# Nanobody swaps on a pentatricopeptide repeat protein

The surface this nanobody covers is a set of helices and adjoining loops on a pentatricopeptide repeat-containing protein from Chlamydomonadales. It mixes nonpolar side chains with polar and acidic ones, and all three of the binder's variable loops (CDR1, CDR2 and CDR3) reach it.

Target sequence: MQVTPPPQTCGRCIRAGRESRPFTTIRPVRCEPHVCRARLQADAGQSEEERISSARAEVTKRIKSHGAAGRVRDAISALASLANLGIQPDTPAATALVQACSRDMDLAQSIFDEMFGELLTPDEVSFAVLLRGYGALNPPDWPRIDATLTTMRMKYGIEPTAVSFNALLEVCCRTSDIDRGQDIIDRMAADGVEPDEFTEEVVARRRVLRSYLRKTLL

Starting binder: EVKLVESGGGLVQPGGSLRLSCAASGFIFGLYPMGWYRQTPGKQRDLVADINGDGSTNYGDSVKGRFTISRDNTKNTVYLQMNSLKPEDTAVYYCARGKLRNSSTPKYWGQGTQVTVSS

Modelled complex:
Amino acid sequence: MQVTPPPQTCGRCIRAGRESRPFTTIRPVRCEPHVCRARLQADAGQSEEERISSARAEVTKRIKSHGAAGRVRDAISALASLANLGIQPDTPAATALVQACSRDMDLAQSIFDEMFGELLTPDEVSFAVLLRGYGALNPPDWPRIDATLTTMRMKYGIEPTAVSFNALLEVCCRTSDIDRGQDIIDRMAADGVEPDEFTEEVVARRRVLRSYLRKTLL
Amino acid sequence: EVKLVESGGGLVQPGGSLRLSCAASGFIFGLYPMGWYRQTPGKQRDLVADINGDGSTNYGDSVKGRFTISRDNTKNTVYLQMNSLKPEDTAVYYCARGKLRNSSTPKYWGQGTQVTVSS
Repeated sequence: MQVTPPPQTCGRCIRAGRESRPFTTIRPVRCEPHVCRARLQADAGQSEEERISSARAEVTKRIKSHGAAGRVRDAISALASLANLGIQPDTPAATALVQACSRDMDLAQSIFDEMFGELLTPDEVSFAVLLRGYGALNPPDWPRIDATLTTMRMKYGIEPTAVSFNALLEVCCRTSDIDRGQDIIDRMAADGVEPDEFTEEVVARRRVLRSYLRKTLL
Repeated sequence: EVKLVESGGGLVQPGGSLRLSCAASGFIFGLYPMGWYRQTPGKQRDLVADINGDGSTNYGDSVKGRFTISRDNTKNTVYLQMNSLKPEDTAVYYCARGKLRNSSTPKYWGQGTQVTVSS
């Protein structure tokens, strides 16, 4: 009668395992702390990739929840918790933390610089979070919006798409900045950027910008 | 610039206690694990204890039960309370900032503080 294999002790992957395996198969029986973690990752790439992806997604959800509630320290702690699992943060989790800190844009910018300076590569969504954050200030911080766009293009080689332009149009619609909104639509057209399914929603509340968008980009 | 400054070392008799402090600046303190390491002449730096940003701790076998690592994220400071000190604990103690994954030798170190336990 076959019994279950001995349990693997890979919680924190403590160094001190013993080798013990089921008699009926030729396979490792016991996971040694640090060697086990590295070997399991190599031997079970698909399953380990799914574990990492699931943990990152769960942490991202917790960061967003804490950010919505204004619990910034808890959002930071949630990102930090990935280290307990031996998992590096990814770009979506870091982006969520920047957004969670957006009530204090000096902090949000510091998080962005720290996470994306050496560890991770930002994407256009990461920059759009900064654009919306600076745009939500009263008045909007257009100098920092312009600096953010310059960094996105010049340092990271990311050209604006509808994602970035929608963020800028949101600011203009919120503040009734019709002249700047028209300039932004003109720039979309000049750069050959097609509106996406959200672009019309962004300008829906400002009839002048909605009409100008339809005339210029159709 | 990452900066780590240790304090609290000194001379103490066996059985005594010391508390080390490490003031950190130049990074978002709450994101990173922090650690204490120690080194005797001619040997590699050994992990004494580490503490993650969320407060989870890990200790070397020789100090477990005698030493306590803690952190105050509002003061950007990590502490090492050392009790029941032994002559074998004599070393230079270094504060280090860990990486965001819990697996490699830290890149950033303090200058170290001497702890001497002598009978």

Every structure here is a model, and every verdict on binding is a prediction drawn from the modeled interface, with nothing measured. Each candidate is made from and compared with the parent sequence, meaning the best design so far. Residues are numbered sequentially along each chain, without an antibody numbering scheme.

## The helix face around target Asn84

Candidate 1 swaps phenylalanine 27 to lysine in CDR1 and aspartate 54 to serine in CDR2, and it underperforms the start in silico by a wide margin. In the parent, binder Phe27 only grazes target Glu114, while binder Asp54 hydrogen-bonds to target Asn84. The candidate cannot be placed reliably on the target. A shorter, uncharged serine may fail to keep the hydrogen bond, but this pair does not separate the two swaps.

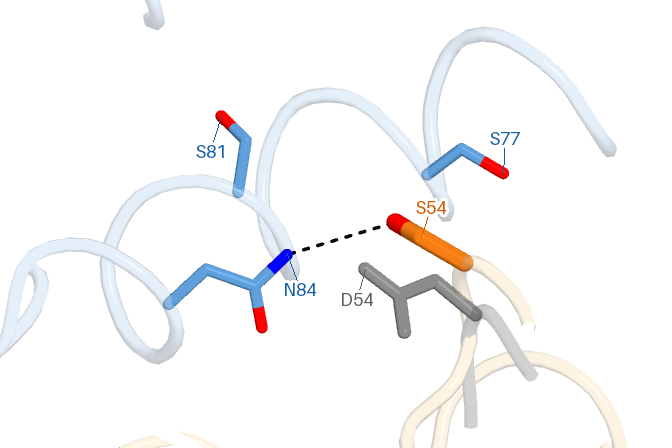
Aspartate 54 to serine near target Ser77, Ser81 and Asn84, with the old side chain gray, the new one orange and target residues blue. Throughout, dashed lines are the polar contacts of just the one model drawn; the description keeps to bonds found in a majority of the models.

Candidate 2, serine 56 to threonine in CDR2, outperforms the parent in silico. Binder Thr56 keeps the hydrogen bond that serine makes to target Asn84 and also rests against that residue. Threonine's extra methyl group probably improves the fit without giving up the hydroxyl. Thr56 joins the parent sequence.

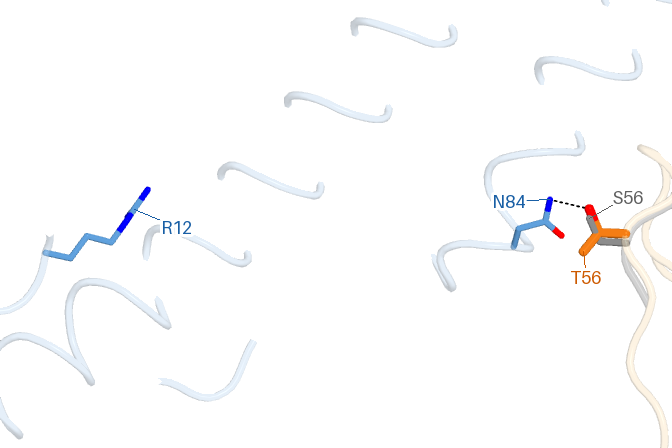
Serine 56 to threonine, with target Arg12 and Asn84.

## The nonpolar helix surfaces and the loop beside them

Candidate 3 combines isoleucine 28 to tyrosine in CDR1 with asparagine 102 to leucine in CDR3, and it underperforms heavily in silico. The parent's Ile28 lies against target Ile111 and Glu114, and its Asn102 against Gly86 in a target loop. No dependable pose emerges after the swaps. Tyrosine may be too bulky for the space beside the helix, though the leucine could also contribute.

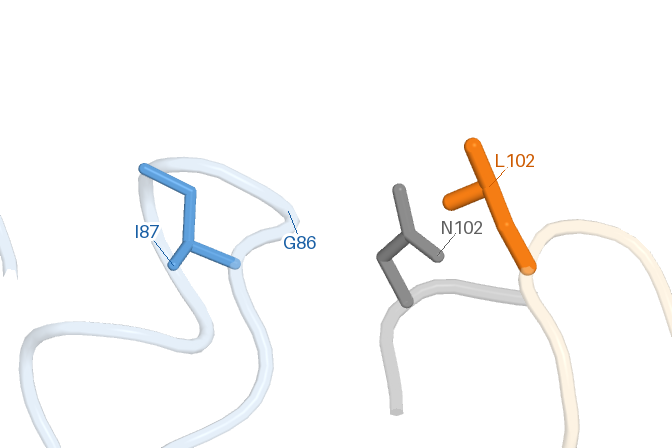
Asparagine 102 to leucine, overlaid on the parent's pose beside target Gly86 and Ile87.

With threonine 56 back to serine and leucine 100 to asparagine in CDR3, candidate 4 greatly underperforms in silico. Its placement is uncertain. The first swap undoes the gain at target Asn84. The second puts a polar amide where binder Leu100 nestles against target Met115 and Leu119. Those side chains offer an amide little hydrogen bonding, so losing the leucine plausibly adds to the cost.

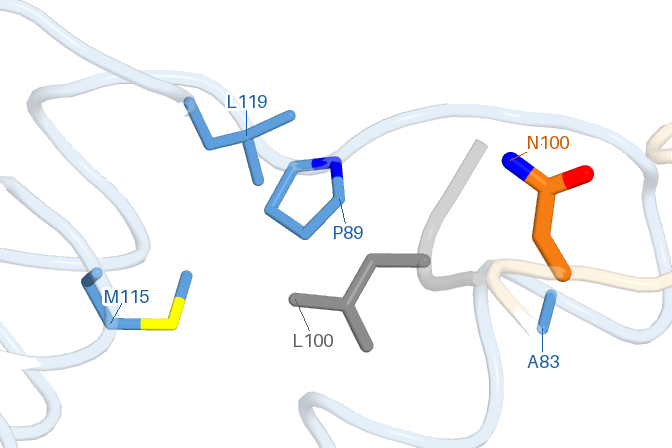
Leucine 100 to asparagine, overlaid on the parent's pose among target Ala83, Pro89, Met115 and Leu119.

Candidate 5 swaps leucine 31 to tyrosine in CDR1 and arginine 101 to lysine in CDR3, and in silico it underperforms sharply. In the parent, binder Leu31 sits against target Ile76 and Leu79, while binder Arg101 hydrogen-bonds to target Gln88 and leans on both Gln88 and Leu119. The candidate has no trustworthy pose. A large ring with a hydroxyl may suit the aliphatic patch poorly, and lysine keeps arginine's charge but lacks its broad hydrogen-bonding group. Either could matter.

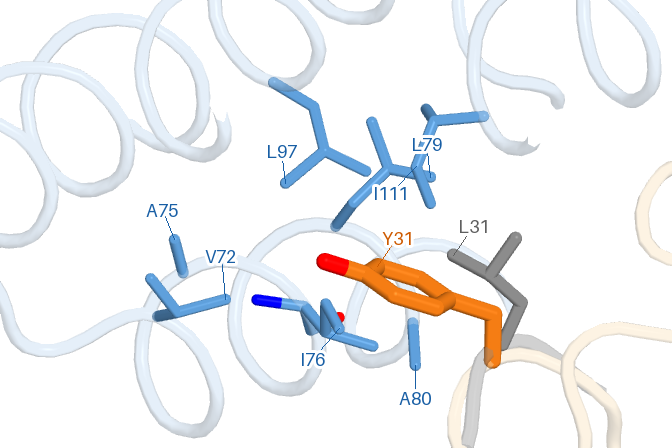
Leucine 31 to tyrosine, overlaid on the parent's pose near target Ile76, Leu79, Leu97 and Ile111.

## Target Ala83 and the interface margin

Candidate 6 carries asparagine 52 to valine in CDR2 and lysine 99 to threonine in CDR3, and it outperforms the parent in silico. Binder Asn52 touches target Asn84 and hydrogen-bonds both to it and to the backbone of target Ala80. Val52 trades those bonds for close contact with target Ala83 and Asn84. Binder position 99 has no lasting target contact before or after, and binder Arg101 stops leaning on target Gln88. A compact nonpolar side chain may suit this helix better than an amide, although an indirect effect of Thr99 cannot be excluded. Both swaps carry forward.

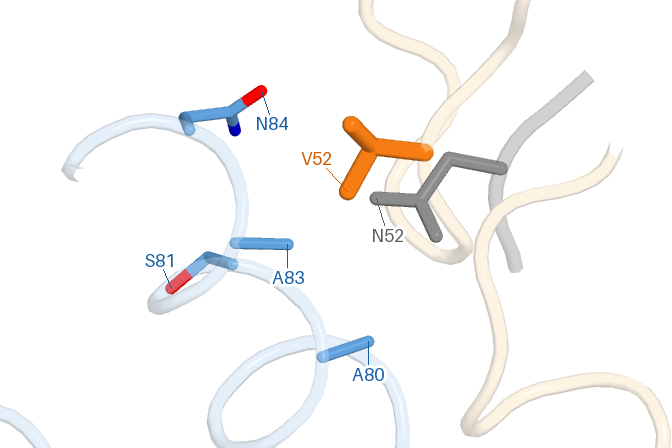
Asparagine 52 to valine, with target Ala80, Ser81, Ala83 and Asn84.

Swapping threonine 105 to tyrosine in CDR3 leaves candidate 7 about level with the parent in silico. The binder shifts on the target, but neither side chain makes a consistent contact, which may be why the added ring gains nothing. The parent sequence keeps Thr105.

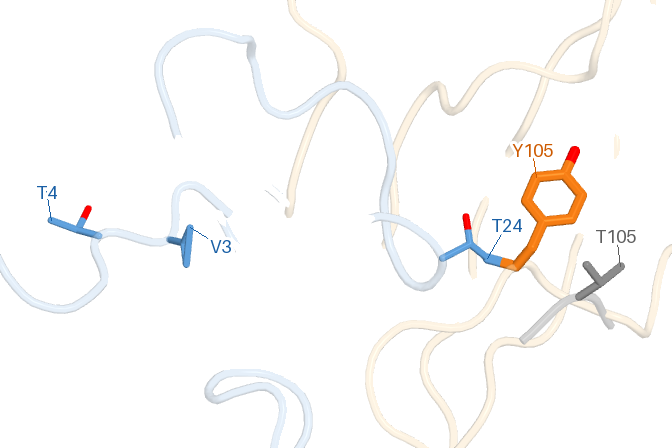
Threonine 105 to tyrosine, with target Val3, Thr4 and Thr24.

## The helices under CDR1 and the target's Gln88 loop

Candidate 8, leucine 31 to phenylalanine in CDR1, underperforms by a large margin in silico. The parent's Leu31 fits against target Ile76 and Leu79, whereas the phenylalanine version finds no reliable placement. This swap stands alone and stays nonpolar, so hydrophobicity appears insufficient here. Together with the tyrosine in candidate 5, it suggests that the patch accommodates a branched aliphatic side chain better than a rigid aromatic ring.

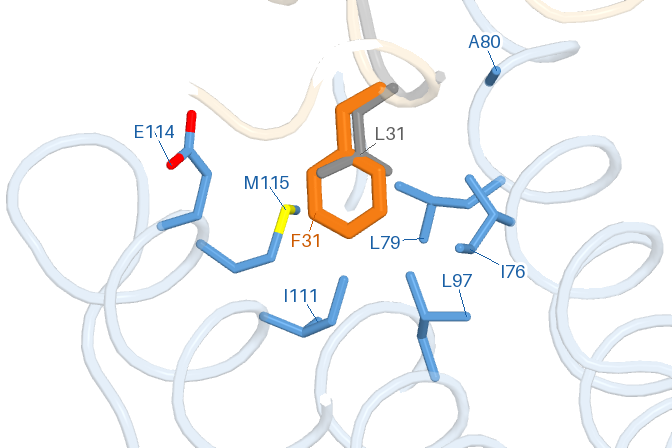
Leucine 31 to phenylalanine, overlaid on the parent's pose near target Ile76, Leu79, Ile111 and Met115.

Candidate 9 pairs phenylalanine 27 to lysine in CDR1 with asparagine 102 to valine in CDR3, and it outperforms in silico. Binder Asn102 only skims target Gly86 and Gln88 in this parent, whereas Val102 settles against target Ile87 and Gln88. Binder Lys27 stays peripheral, brushing target Ser110 as well as Glu114.

The pose also moves. Binder Leu100 gains contact with target Pro89, binder Arg101 gains a hydrogen bond to the backbone of target Glu118, and binder Ile28 draws away from target Ser110 and Glu114. Better seating of CDR3 is a plausible explanation, but neither swap is tested alone. Both enter the parent sequence. The tolerance for Lys27 here also points toward the loss of Asp54 as the problem in candidate 1, although the parents differ.

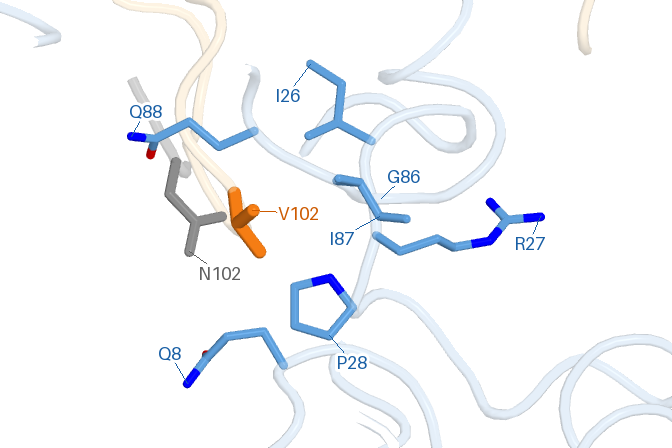
Asparagine 102 to valine, with target residues including Gly86, Ile87 and Gln88.

## Target Glu118 and the Ala83–Asn84 patch

In candidate 10, lysine 107 to tyrosine in CDR3 roughly matches the parent in silico. Binder Lys107 forms a salt bridge with target Glu118, and Tyr107 has no persistent contact. The bridge seems dispensable, perhaps because water competes for both charges. The swap is not kept.

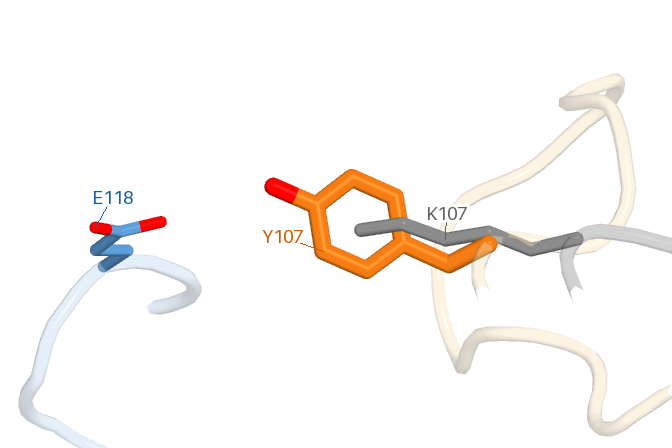
Lysine 107 to tyrosine, with target Glu118.

Candidate 11 swaps proline 33 to arginine in CDR1 and performs on a par with the parent in silico. Binder Pro33 has no regular partner on the target, while Arg33 hydrogen-bonds to the backbone of target Ala83. The pose adjusts, and binder Ile28 regains contact with target Glu114. The added contacts bring no clear advantage, possibly because fixing a long, flexible side chain has its own cost. Pro33 stays.

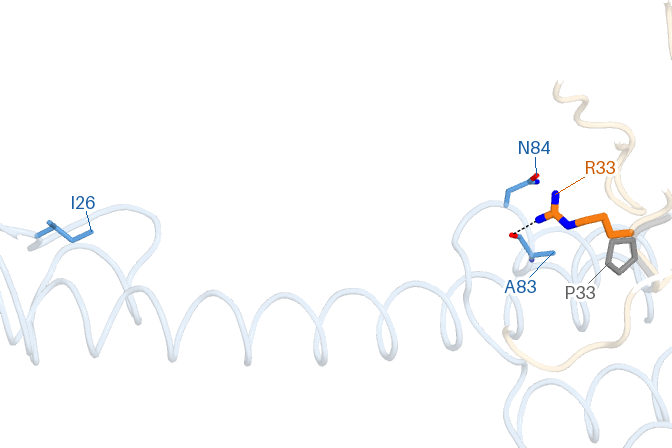
Proline 33 to arginine, with target Ile26, Ala83 and Asn84.

Valine 52 to glutamine in CDR2 and lysine 107 to histidine in CDR3 give candidate 12, which strongly underperforms in silico. In a shifted pose, binder Gln52 makes only glancing contact with target Ala83 and Asn84, where valine sits snugly. Binder His107 loses the salt bridge to target Glu118. Since candidate 10 loses that bridge without evident cost, the longer, polar side chain at position 52 is the likelier cause.

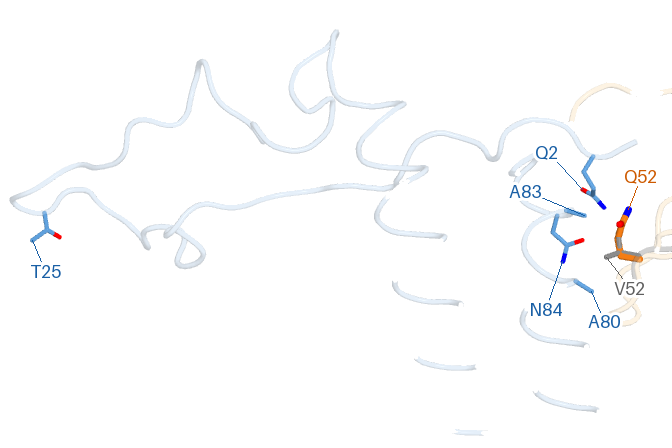
Valine 52 to glutamine, with target residues including Ala80, Ala83 and Asn84.

Candidate 13 swaps valine 52 to histidine in CDR2 and leucine 100 to serine in CDR3, and it underperforms severely in silico. Its pose is too uncertain to read. Histidine brings a polar ring to the spot where valine meets target Ala83 and Asn84. Serine is probably too small and polar to replace leucine against target Pro89, Met115 and Leu119. Both readings agree with earlier candidates, but the share due to each swap is unknown.

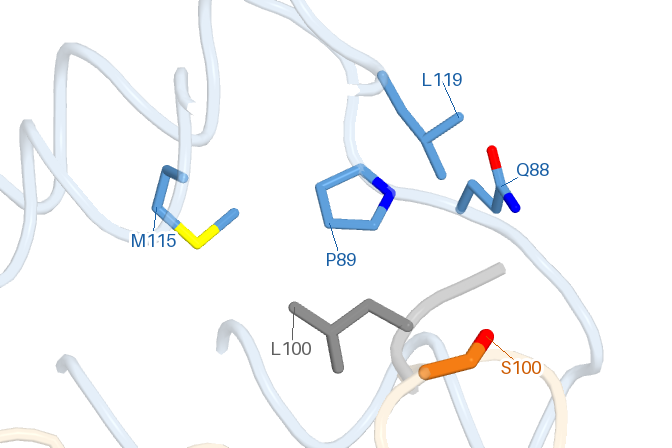
Leucine 100 to serine, with target Gln88, Pro89, Met115 and Leu119.

With aspartate 50 to methionine in CDR2 and lysine 107 to arginine in CDR3, candidate 14 comes out about even in silico. The binder repositions, but neither residue at its position 50 holds a target contact. Binder Arg107 retains the positive charge and the salt bridge to target Glu118, which fits the similar result. Neither swap carries forward.

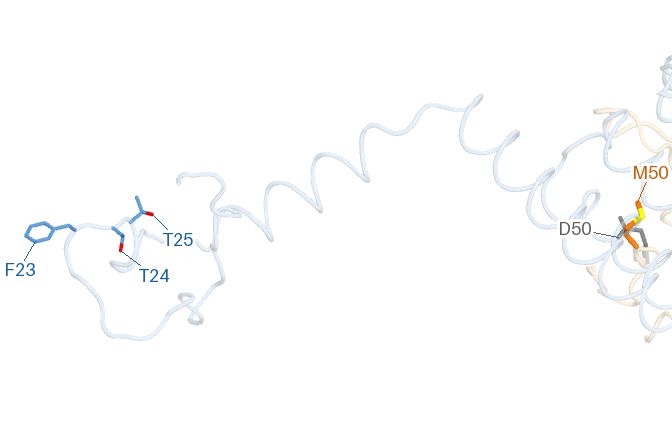
Aspartate 50 to methionine, with target Phe23, Thr24 and Thr25.

## The target's Glu114 helix and the loops under CDR3

Candidate 15 makes two CDR1 swaps, lysine 27 to tyrosine and proline 33 to leucine, and it underperforms by a long way in silico. The parent's Lys27 lightly touches target Ser110 and Glu114, its Pro33 has no stable contact, and the candidate yields no credible pose. The contacts do not explain this result. A change in loop shape is possible, but phenylalanine at 27 and arginine at 33 are both accommodated in other designs.

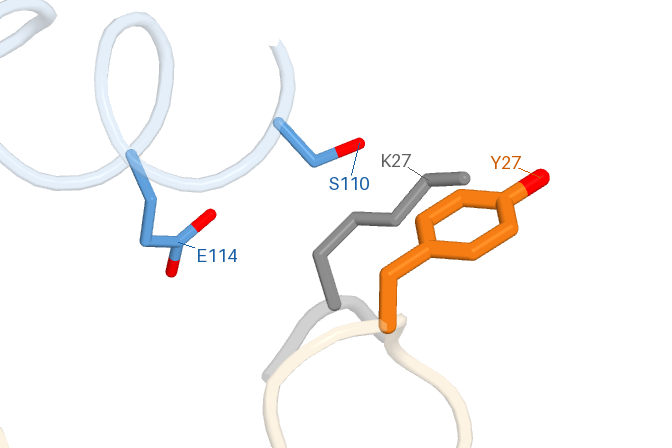
Lysine 27 to tyrosine, overlaid on the parent's pose beside target Ser110 and Glu114.

Candidate 16 swaps arginine 101 to valine and valine 102 to asparagine, both in CDR3, and in silico it greatly underperforms. The parent's Arg101 hydrogen-bonds to the backbone of target Glu118 and lies along target Leu119, while its Val102 meets target Ile87 and Gln88. The candidate cannot be positioned with confidence. Valine lacks arginine's reach and side-chain hydrogen-bond donors, and Asn102 reverses part of candidate 9, so both swaps may loosen the modeled fit.

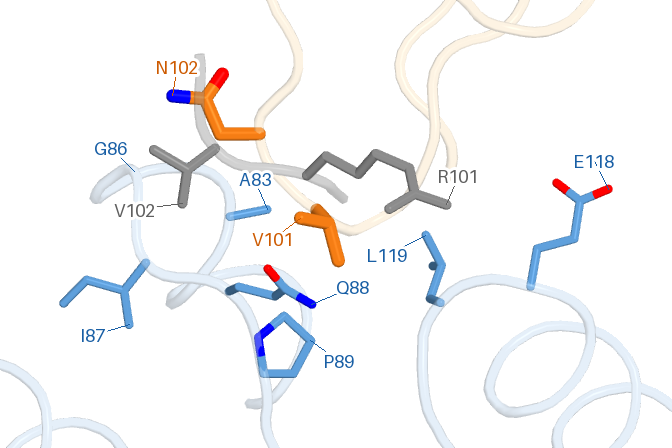
Arginine 101 to valine and valine 102 to asparagine, with target residues including Ile87, Gln88, Glu118 and Leu119.

## The whole interface

Candidate 9 is the best design overall. It far outperforms the start in silico, and its interface is predicted with confidence. It carries phenylalanine 27 to lysine, asparagine 52 to valine, serine 56 to threonine, lysine 99 to threonine and asparagine 102 to valine.

Final binder: EVKLVESGGGLVQPGGSLRLSCAASGKIFGLYPMGWYRQTPGKQRDLVADIVGDGTTNYGDSVKGRFTISRDNTKNTVYLQMNSLKPEDTAVYYCARGTLRVSSTPKYWGQGTQVTVSS

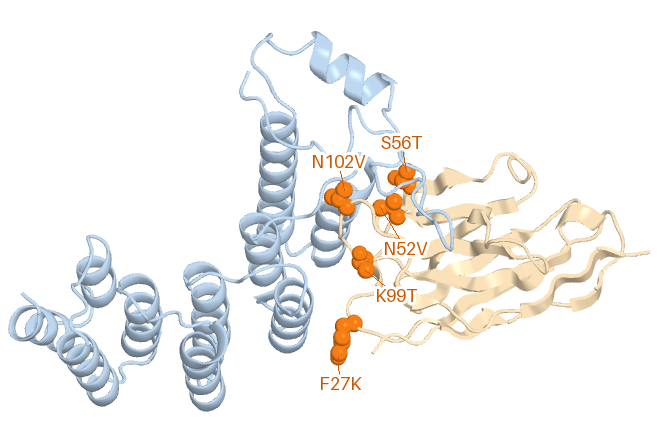
The final complex, with the target pale blue, the binder pale orange and side chains that differ from the start as orange spheres.

The predictions favor branched aliphatic side chains across much of this surface: binder Ile28 against target Ile111, binder Leu31 against target Ile76 and Leu79, binder Val52 against target Ala83 and Asn84, binder Leu100 against target Pro89, Met115 and Leu119, and binder Val102 against target Ile87 and Gln88.

Polar partners complete the favored interface. Binder Asp54 and Thr56 hydrogen-bond to target Asn84, with threonine preferred over serine at 56. Binder Arg101 reaches the backbone of target Glu118, and binder Tyr32, which is never varied, hydrogen-bonds to target Glu114. Binder positions 50, 105 and 107 appear more permissive.

The clearest thing to avoid is an aromatic ring at binder position 31. On the less direct evidence of paired swaps, the predictions also disfavor tyrosine at 28, larger polar residues at 52, serine at 54, polar residues at 100 and replacing the arginine at 101.